# Mutating a minibinder against a bacterial protein-tyrosine-phosphatase

The target was a protein-tyrosine-phosphatase from a Candidatus Competibacteraceae bacterium, possibly a single domain of the full protein.

Target sequence: MFERILVLCTGNICRSPMATAVLHQRLQAKSQPADIRSAGIGAMTSHPAEEPAQALMRARGLDISSHRAQQVNHDLLRWAQLIFVMELYQRDAVLAMDPTLRGKVFLLGHWIGESIPDPYQQEQAAYEKALALIDHALDAWMDKL

The starting binder, 74 residues long: GEEKAEKLLEKLVEKLKEKGVNIKLEDLEELVEVFPDMSPEDRFESLFNYVRIHADNLSDEEIRELVKDFFKEQ

Computed backbone of the complex, before any changes:
Amino acid sequence: MFERILVLCTGNICRSPMATAVLHQRLQAKSQPADIRSAGIGAMTSHPAEEPAQALMRARGLDISSHRAQQVNHDLLRWAQLIFVMELYQRDAVLAMDPTLRGKVFLLGHWIGESIPDPYQQEQAAYEKALALIDHALDAWMDKL
Amino acid sequence: GEEKAEKLLEKLVEKLKEKGVNIKLEDLEELVEVFPDMSPEDRFESLFNYVRIHADNLSDEEIRELVKDFFKEQ
């Protein structure tokens, strides 16, 4: 059972805040609470989640307004039992920091064969597409967590 | 040495396949390659969690026994 999960993207203001909130909600619905944190490999440190991401979460009854972006570091990586990334270059960056993480770093979209594209500085529709992929990816993960 | 480690990985892959779990040998080789830089406890956890993610049809106890057998034979 995974109790400590880290969700990474690049800026930690679009994809990983949404994915963290959705994953947390799903695990709580299964009575499997976990400590889920997010960070970025090139974080916009201290910035809140982008407004389109916050709006999509509010539409689901999820409040991410308190989220502040943080830079991934070795303490977070060692803390995590499982690490999700959105794209392969993010996995490569994590493994460059610590190759021993190979067994616990996976694309969020691993089981659906997809990356989760960055909606940053794009229209609301790009955020909706990213969230739909996050949902689809997490559907495939729930039986494994 | 290396030949023994390869045989142990092949044996683990076959045991997993018999239980309906398909993990590629090369993926396990990549995982095990970094074990010399890890504590014994971290090696166990890494292999256990990796198998668990791929083997949603096995109980934690079944997976633990497979992983224990792998490390016991090293």

The site combined an aromatic patch (target Phe2, Phe106, Trp111 and Trp141) with the stretch from Pro99 to Gly103, and had charged residues such as Arg102 and Lys144 around it. The binder's third helix lay across the aromatics, while its second helix and the following loop met Pro99, Thr100 and Arg102.

Every structure and outcome here came from computation, not experiment. Each step mutated the reference, meaning the best design up to that point, and was compared with it.

## Step 1: L31F and E45D

According to the prediction, the L31F/E45D variant bound the target far worse than the reference. Binder Leu31, in helix 2, had only grazed target Arg102 and Gly103, and Glu45, in helix 3, had grazed target Gln81. The variant could not be placed reliably, and such light contacts did not explain the loss. The starting design remained the reference.

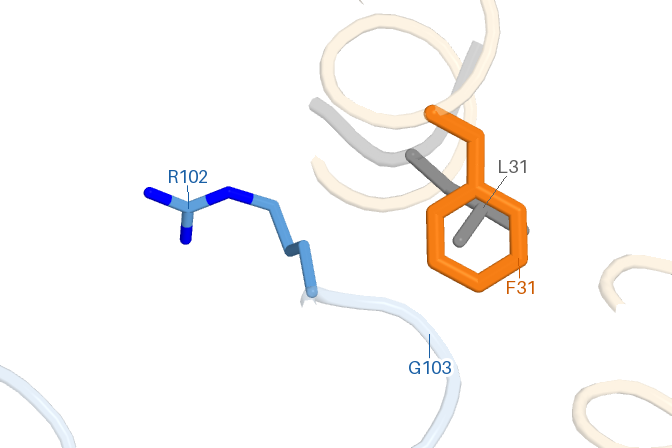
L31F beside target Arg102 and Gly103, with the old side chain gray, the new one orange and the target's residues blue. Throughout, dashed lines are the polar contacts of just the one model drawn; a bond that most other predictions lack is treated as absent in the text.

## Step 2: M38K and R52Q

For the M38K/R52Q variant, the predicted interface was far weaker. The binder's loop residue Met38 had rested on target Thr100, and Arg52, in helix 3, had hydrogen-bonded to the backbone of target Lys144. No dependable binding mode emerged. Adding charge at a packing contact or shortening a hydrogen-bond donor could each have been costly, and neither mutation was kept.

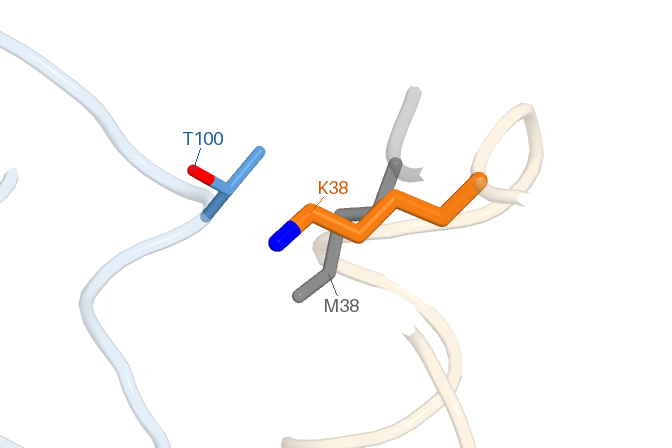
M38K near target Thr100, with the variant laid onto the earlier design's pose.

## Step 3: M38S and Y50L

M38S with Y50L gave a much worse predicted binder. Ser38 still met target Thr100. In helix 3, Tyr50 had covered target Gly103 and Phe106, whereas Leu50 reached only Phe106.

Binder Ser46 now touched Gly103, and binder Asn49 and Asp60 hydrogen-bonded to the target backbone at Gln81 and Met1. These gains apparently could not make up for two smaller side chains, and the variant was dropped.

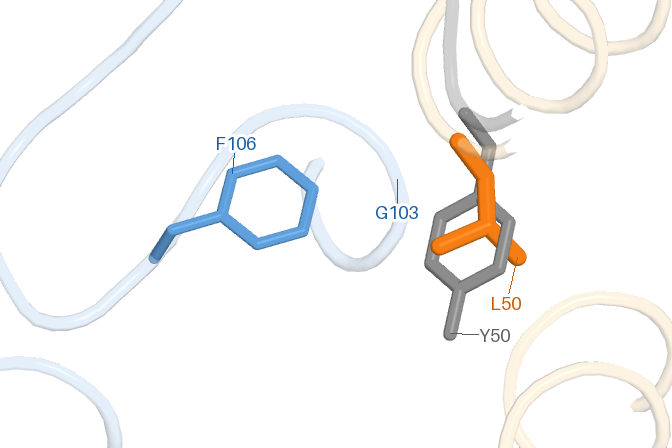
Y50L with target Gly103 and Phe106.

## Step 4: L31Q and D56H

Checked in silico, L31Q with D56H looked like a large downgrade. Gln31 put a polar amide where leucine had skimmed target Arg102 and Gly103. His56 replaced the binder's loop aspartate, which had formed a salt bridge with target Lys144. The modelled complex was too uncertain to separate the two effects, and the reference stood.

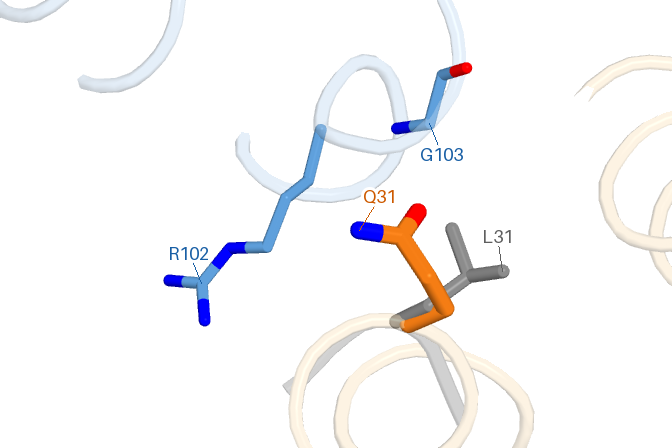
L31Q with target Arg102 and Gly103.

## Step 5: L31F and H54Q

With L31F and H54Q, the binder's predicted affinity fell sharply. His54, in helix 3, had lain against target Phe106 and Trp111, and glutamine offered no ring for that surface. However, Phe31 had also been present in the step 1 loss, so it could have contributed. No credible placement was found, and both mutations were discarded.

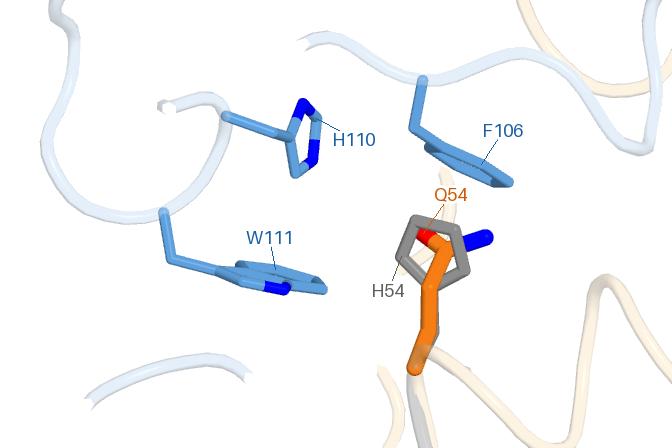
H54Q with target Phe106, His110 and Trp111.

## Step 6: M38T and I53M

The prediction had the M38T/I53M variant binding far worse than the reference, so it was set aside. Binder Ile53 had sat at the centre of the aromatic patch, touching target Phe2, Phe106, Trp111 and Trp141. Methionine is also hydrophobic, but its flexible, unbranched chain may have fitted less snugly. Thr38 also shortened the side chain facing target Thr100. The new contacts could not be resolved.

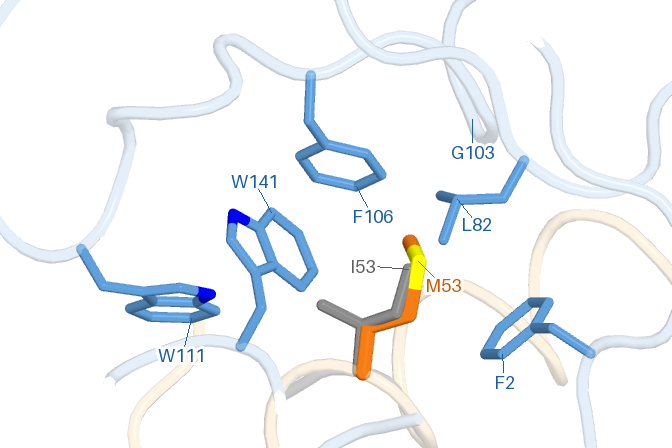
I53M among target Phe2, Phe106, Trp111 and Trp141, with the variant laid onto the earlier design's pose.

## Step 7: L31K and R52H

For the L31K/R52H variant, modelled binding was much poorer. Lys31 brought a positive charge near target Arg102, where repulsion was plausible, and His52 lacked the reach of the arginine that had bonded to the backbone of target Lys144. With no trustworthy complex, both explanations remained conjecture. The reference was unchanged.

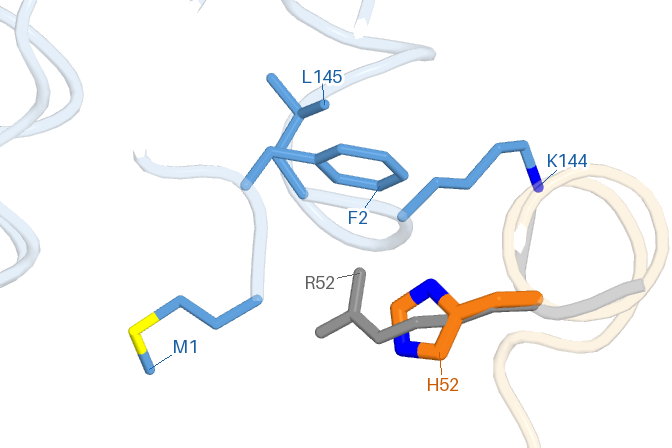
R52H near target Met1, Phe2, Lys144 and Leu145, with the variant laid onto the earlier design's pose.

## Step 8: L31M, E45I, I53V and D60S

L31M, E45I, I53V and D60S together made a worse predicted binder, which sat differently on the target. Met31 stayed as marginal as leucine, Ile45 packed against target Gln81, and position 60, in helix 4, went from brushing target Met1 to brushing Lys144. The smaller Val53 kept target Phe106 and Trp141 and gained packing and a backbone hydrogen bond with His110, but lost Phe2 and Trp111.

Binder Asp42 gained a salt bridge with target Lys104, and binder Ser46 met Gly103. Meanwhile, binder Val34 left Pro99, and Tyr50 left both Gly103 and Phe106. The lost central packing probably outweighed the gains, and the variant was not retained.

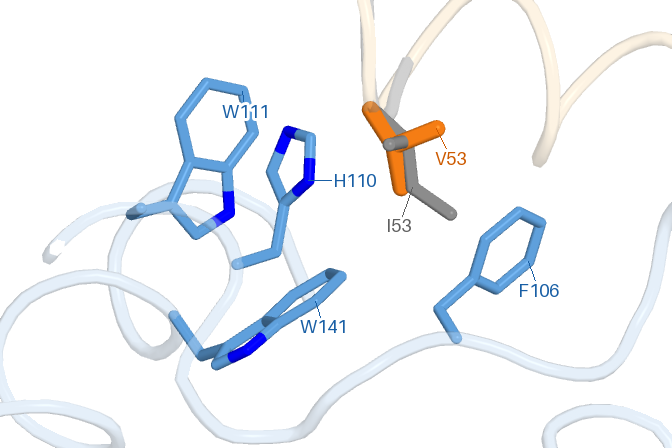
I53V with target Phe106, His110, Trp111 and Trp141, with the old binder laid onto the new pose.

## Step 9: M38R and D56E

In silico, M38R with D56E looked like a major downgrade, with no convincing binding mode. Glu56 preserved the negative charge that had paired with target Lys144, though on a longer arm, while Arg38 put a bulky cation against target Thr100. Met38 had now been replaced in several losing variants, always alongside another mutation. The reference kept both original residues.

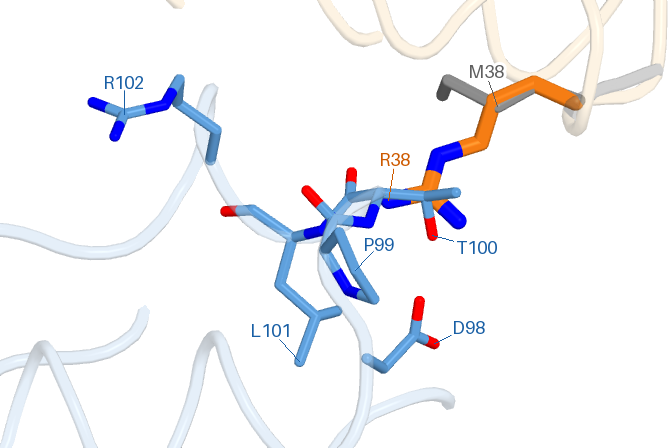
M38R near target Asp98 through Arg102, with the variant laid onto the earlier design's pose.

## Step 10: Y50L and I53M

With Y50L and I53M, computed affinity dropped steeply, and the pair was rejected. Binder Tyr50 and Ile53, one helical turn apart, had both pressed on target Phe106. The replacements were hydrophobic too, yet the binder found no well-defined position, suggesting that shape mattered here as well as greasiness.

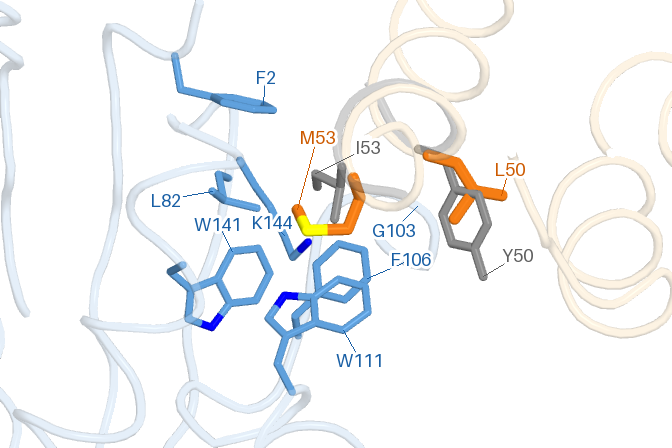
I53M and Y50L near target Phe2, Gly103, Phe106, Trp111 and Trp141, with the variant laid onto the earlier design's pose.

## Step 11: L31T and N49M

According to the prediction, the L31T/N49M variant bound far more weakly than the reference. Binder Asn49, in helix 3, had leaned on target Phe2, a seemingly good partner for methionine. Thr31 was smaller and more polar than the leucine near target Gly103. The complex was too uncertain to show which mutation did the harm, and neither went forward.

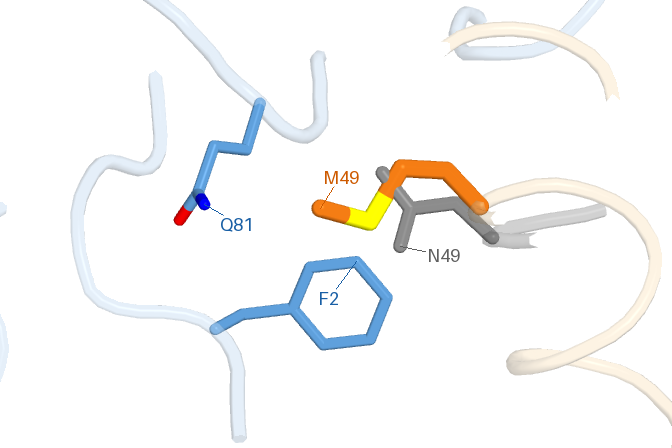
N49M with target Phe2 and Gln81.

## Step 12: D37K and D56S

For the D37K/D56S variant, the interface was predicted to bind better. At the end of helix 2, Asp37 had hardly reached target Thr100, whereas Lys37 packed against it, presumably using its long hydrocarbon stem. Ser56 gave up the salt bridge to target Lys144 and only skirted Asp143 and Lys144. That bridge was therefore dispensable in this combination, perhaps because exposed charges are already well solvated. The variant became the reference.

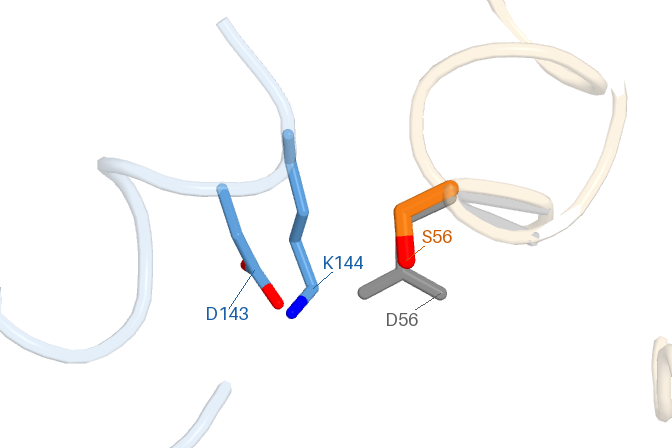
D56S with target Asp143 and Lys144.

## Step 13: E30D, V34I, M38E and S56D

E30D, V34I, M38E and S56D yielded a far worse predicted binder, which could not be placed with any certainty. In helix 2, Asp30 shortened the glutamate that had packed and paired with target Arg102, and Ile34 enlarged the valine on target Pro99 and Thr100. Glu38 put a charge beside Thr100. Restoring Asp56 did not rescue the combination, and the step 12 design stayed the reference.

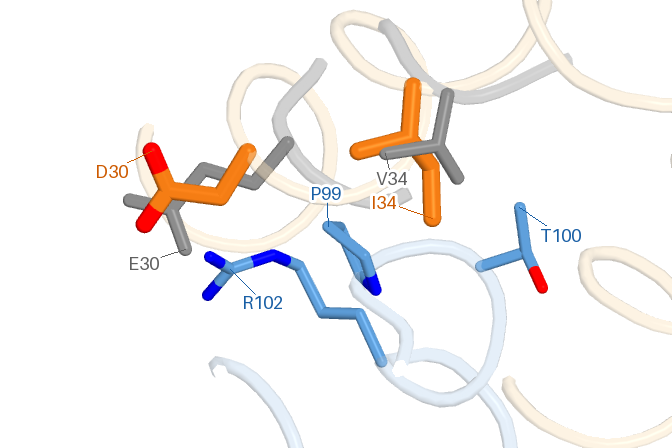
V34I and E30D with target Pro99, Thr100 and Arg102.

## Step 14: L31I and H54F

Checked computationally, L31I with H54F looked like an upgrade. Ile31 packed on target Gly103, which leucine had only grazed. Glycine has no side chain, so it leaves backbone open to a closely fitting neighbour, and isoleucine's branching may have suited it. Phe54 kept histidine's contacts with target Phe106 and Trp111 but supplied a more hydrophobic ring. Either could have produced the gain, and both entered the reference.

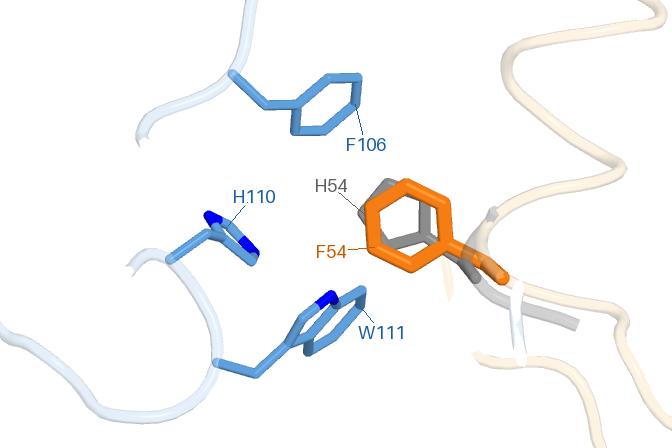
H54F with target Phe106, His110 and Trp111.

## Step 15: E10K, E30L, V34Q and S46I

With E10K, E30L, V34Q and S46I, predicted affinity rose. Position 10, in helix 1, had no consistent target contact before or after. Leu30 gave up the salt bridge with target Arg102 but still packed against it, and binder Ile31 now did so too; arginine's stem can be a good partner for nonpolar groups. Gln34 retained valine's contacts with target Pro99 and Thr100.

In helix 3, Ile46 settled onto target Gly103, which serine had scarcely reached. Fuller coverage of Arg102 and Gly103 was a likely explanation, though no mutation was tested alone. All four were carried forward.

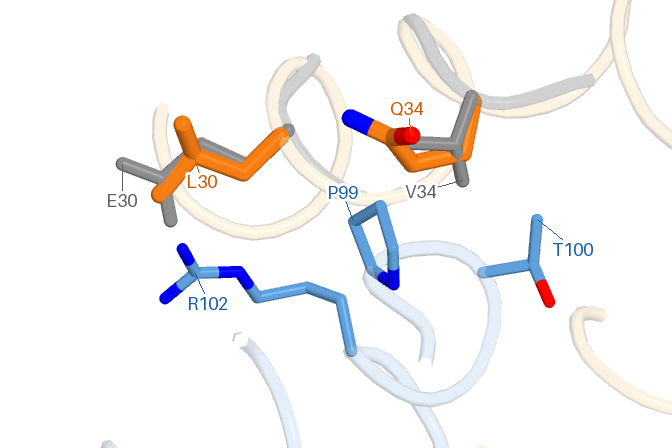
V34Q and E30L with target Pro99, Thr100 and Arg102.

## Step 16: K37D, M38Q, I53M and F54W

The K37D/M38Q/I53M/F54W variant was predicted to bind far worse than the reference. Asp37 and Gln38 changed two binder residues that had packed on target Thr100. Met53 and Trp54 reshaped the surface facing target Phe106 and Trp111, where tryptophan may have been too bulky. No reliable complex was obtained, and the step 15 design remained the reference.

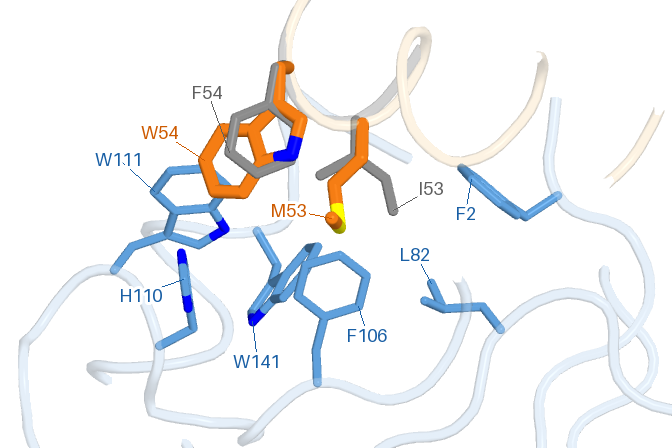
I53M and F54W near target Phe2, Phe106, Trp111 and Trp141, with the variant laid onto the earlier design's pose.

## Step 17: L30Q, I46L, F54N and D60W

For the L30Q/I46L/F54N/D60W variant, predicted binding was worse. Gln30 added a hydrogen bond to its packing on target Arg102, Leu46 reached target Lys104 as well as Gly103, and Trp60 lay on target Met1, which aspartate had only brushed. Binder Glu45 also hydrogen-bonded to target Gln81.

However, Asn54 lost target Phe106 and kept only a faint contact with Trp111. Binder Ile53 lost Trp111 too, and a salt bridge between binder Asp42 and target Arg78 disappeared. Gains at the rim seemed unable to repay the uncovering of the aromatic patch, and the variant was dropped.

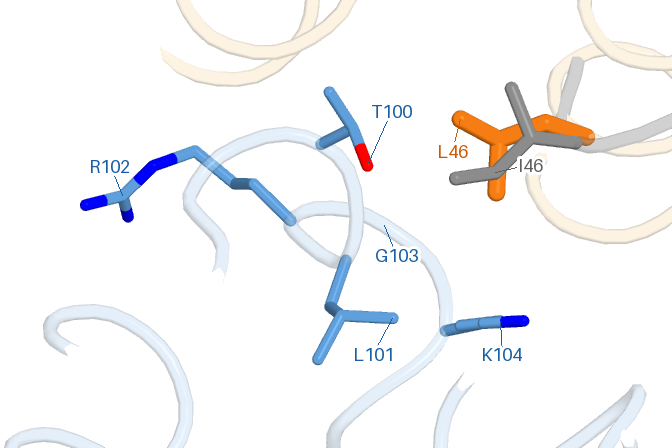
I46L with target Thr100 through Lys104.

## The resulting design

The best design overall came from step 15 and carried E10K, E30L, L31I, V34Q, D37K, S46I, H54F and D56S. It was predicted to bind far better than the starting design, with a confidently modelled interface.

Its sequence: GEEKAEKLLKKLVEKLKEKGVNIKLEDLELIVEQFPKMSPEDRFEILFNYVRIFASNLSDEEIRELVKDFFKEQ

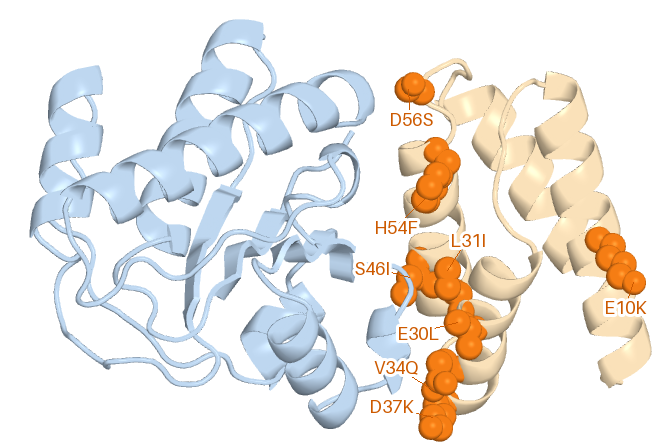
The final complex, with the target pale blue, the binder pale orange and side chains that differ from the start as orange spheres.

## What this target wants from a binder

The predictions favored close packing of helix 3 on the target's aromatic patch: branched Ile53 against Phe2, Phe106, Trp111 and Trp141, flanked by aromatic Tyr50 and Phe54, with Asn49 on Phe2. They also favored aliphatic binder residues, Leu30, Ile31 and Ile46, over target Arg102 and Gly103, and long side chains, Gln34, Lys37 and Met38, around Pro99 and Thr100.

At the edge of the final model, binder Asp42 and Glu45 formed salt bridges with target Arg78 and Arg4, and binder Arg52 packed on Met1 and hydrogen-bonded to its backbone. The original salt bridges to target Arg102 and Lys144 could be given up.

The predictions disfavored every variant that replaced binder Met38, Tyr50, Arg52 or Ile53, as well as those with polar or aromatic residues at position 31 or an amide or tryptophan at 54. Because mutations always came in groups, these are cautions rather than individual verdicts. Above all, the predictions favored keeping the central packing over trading it for contacts at the rim.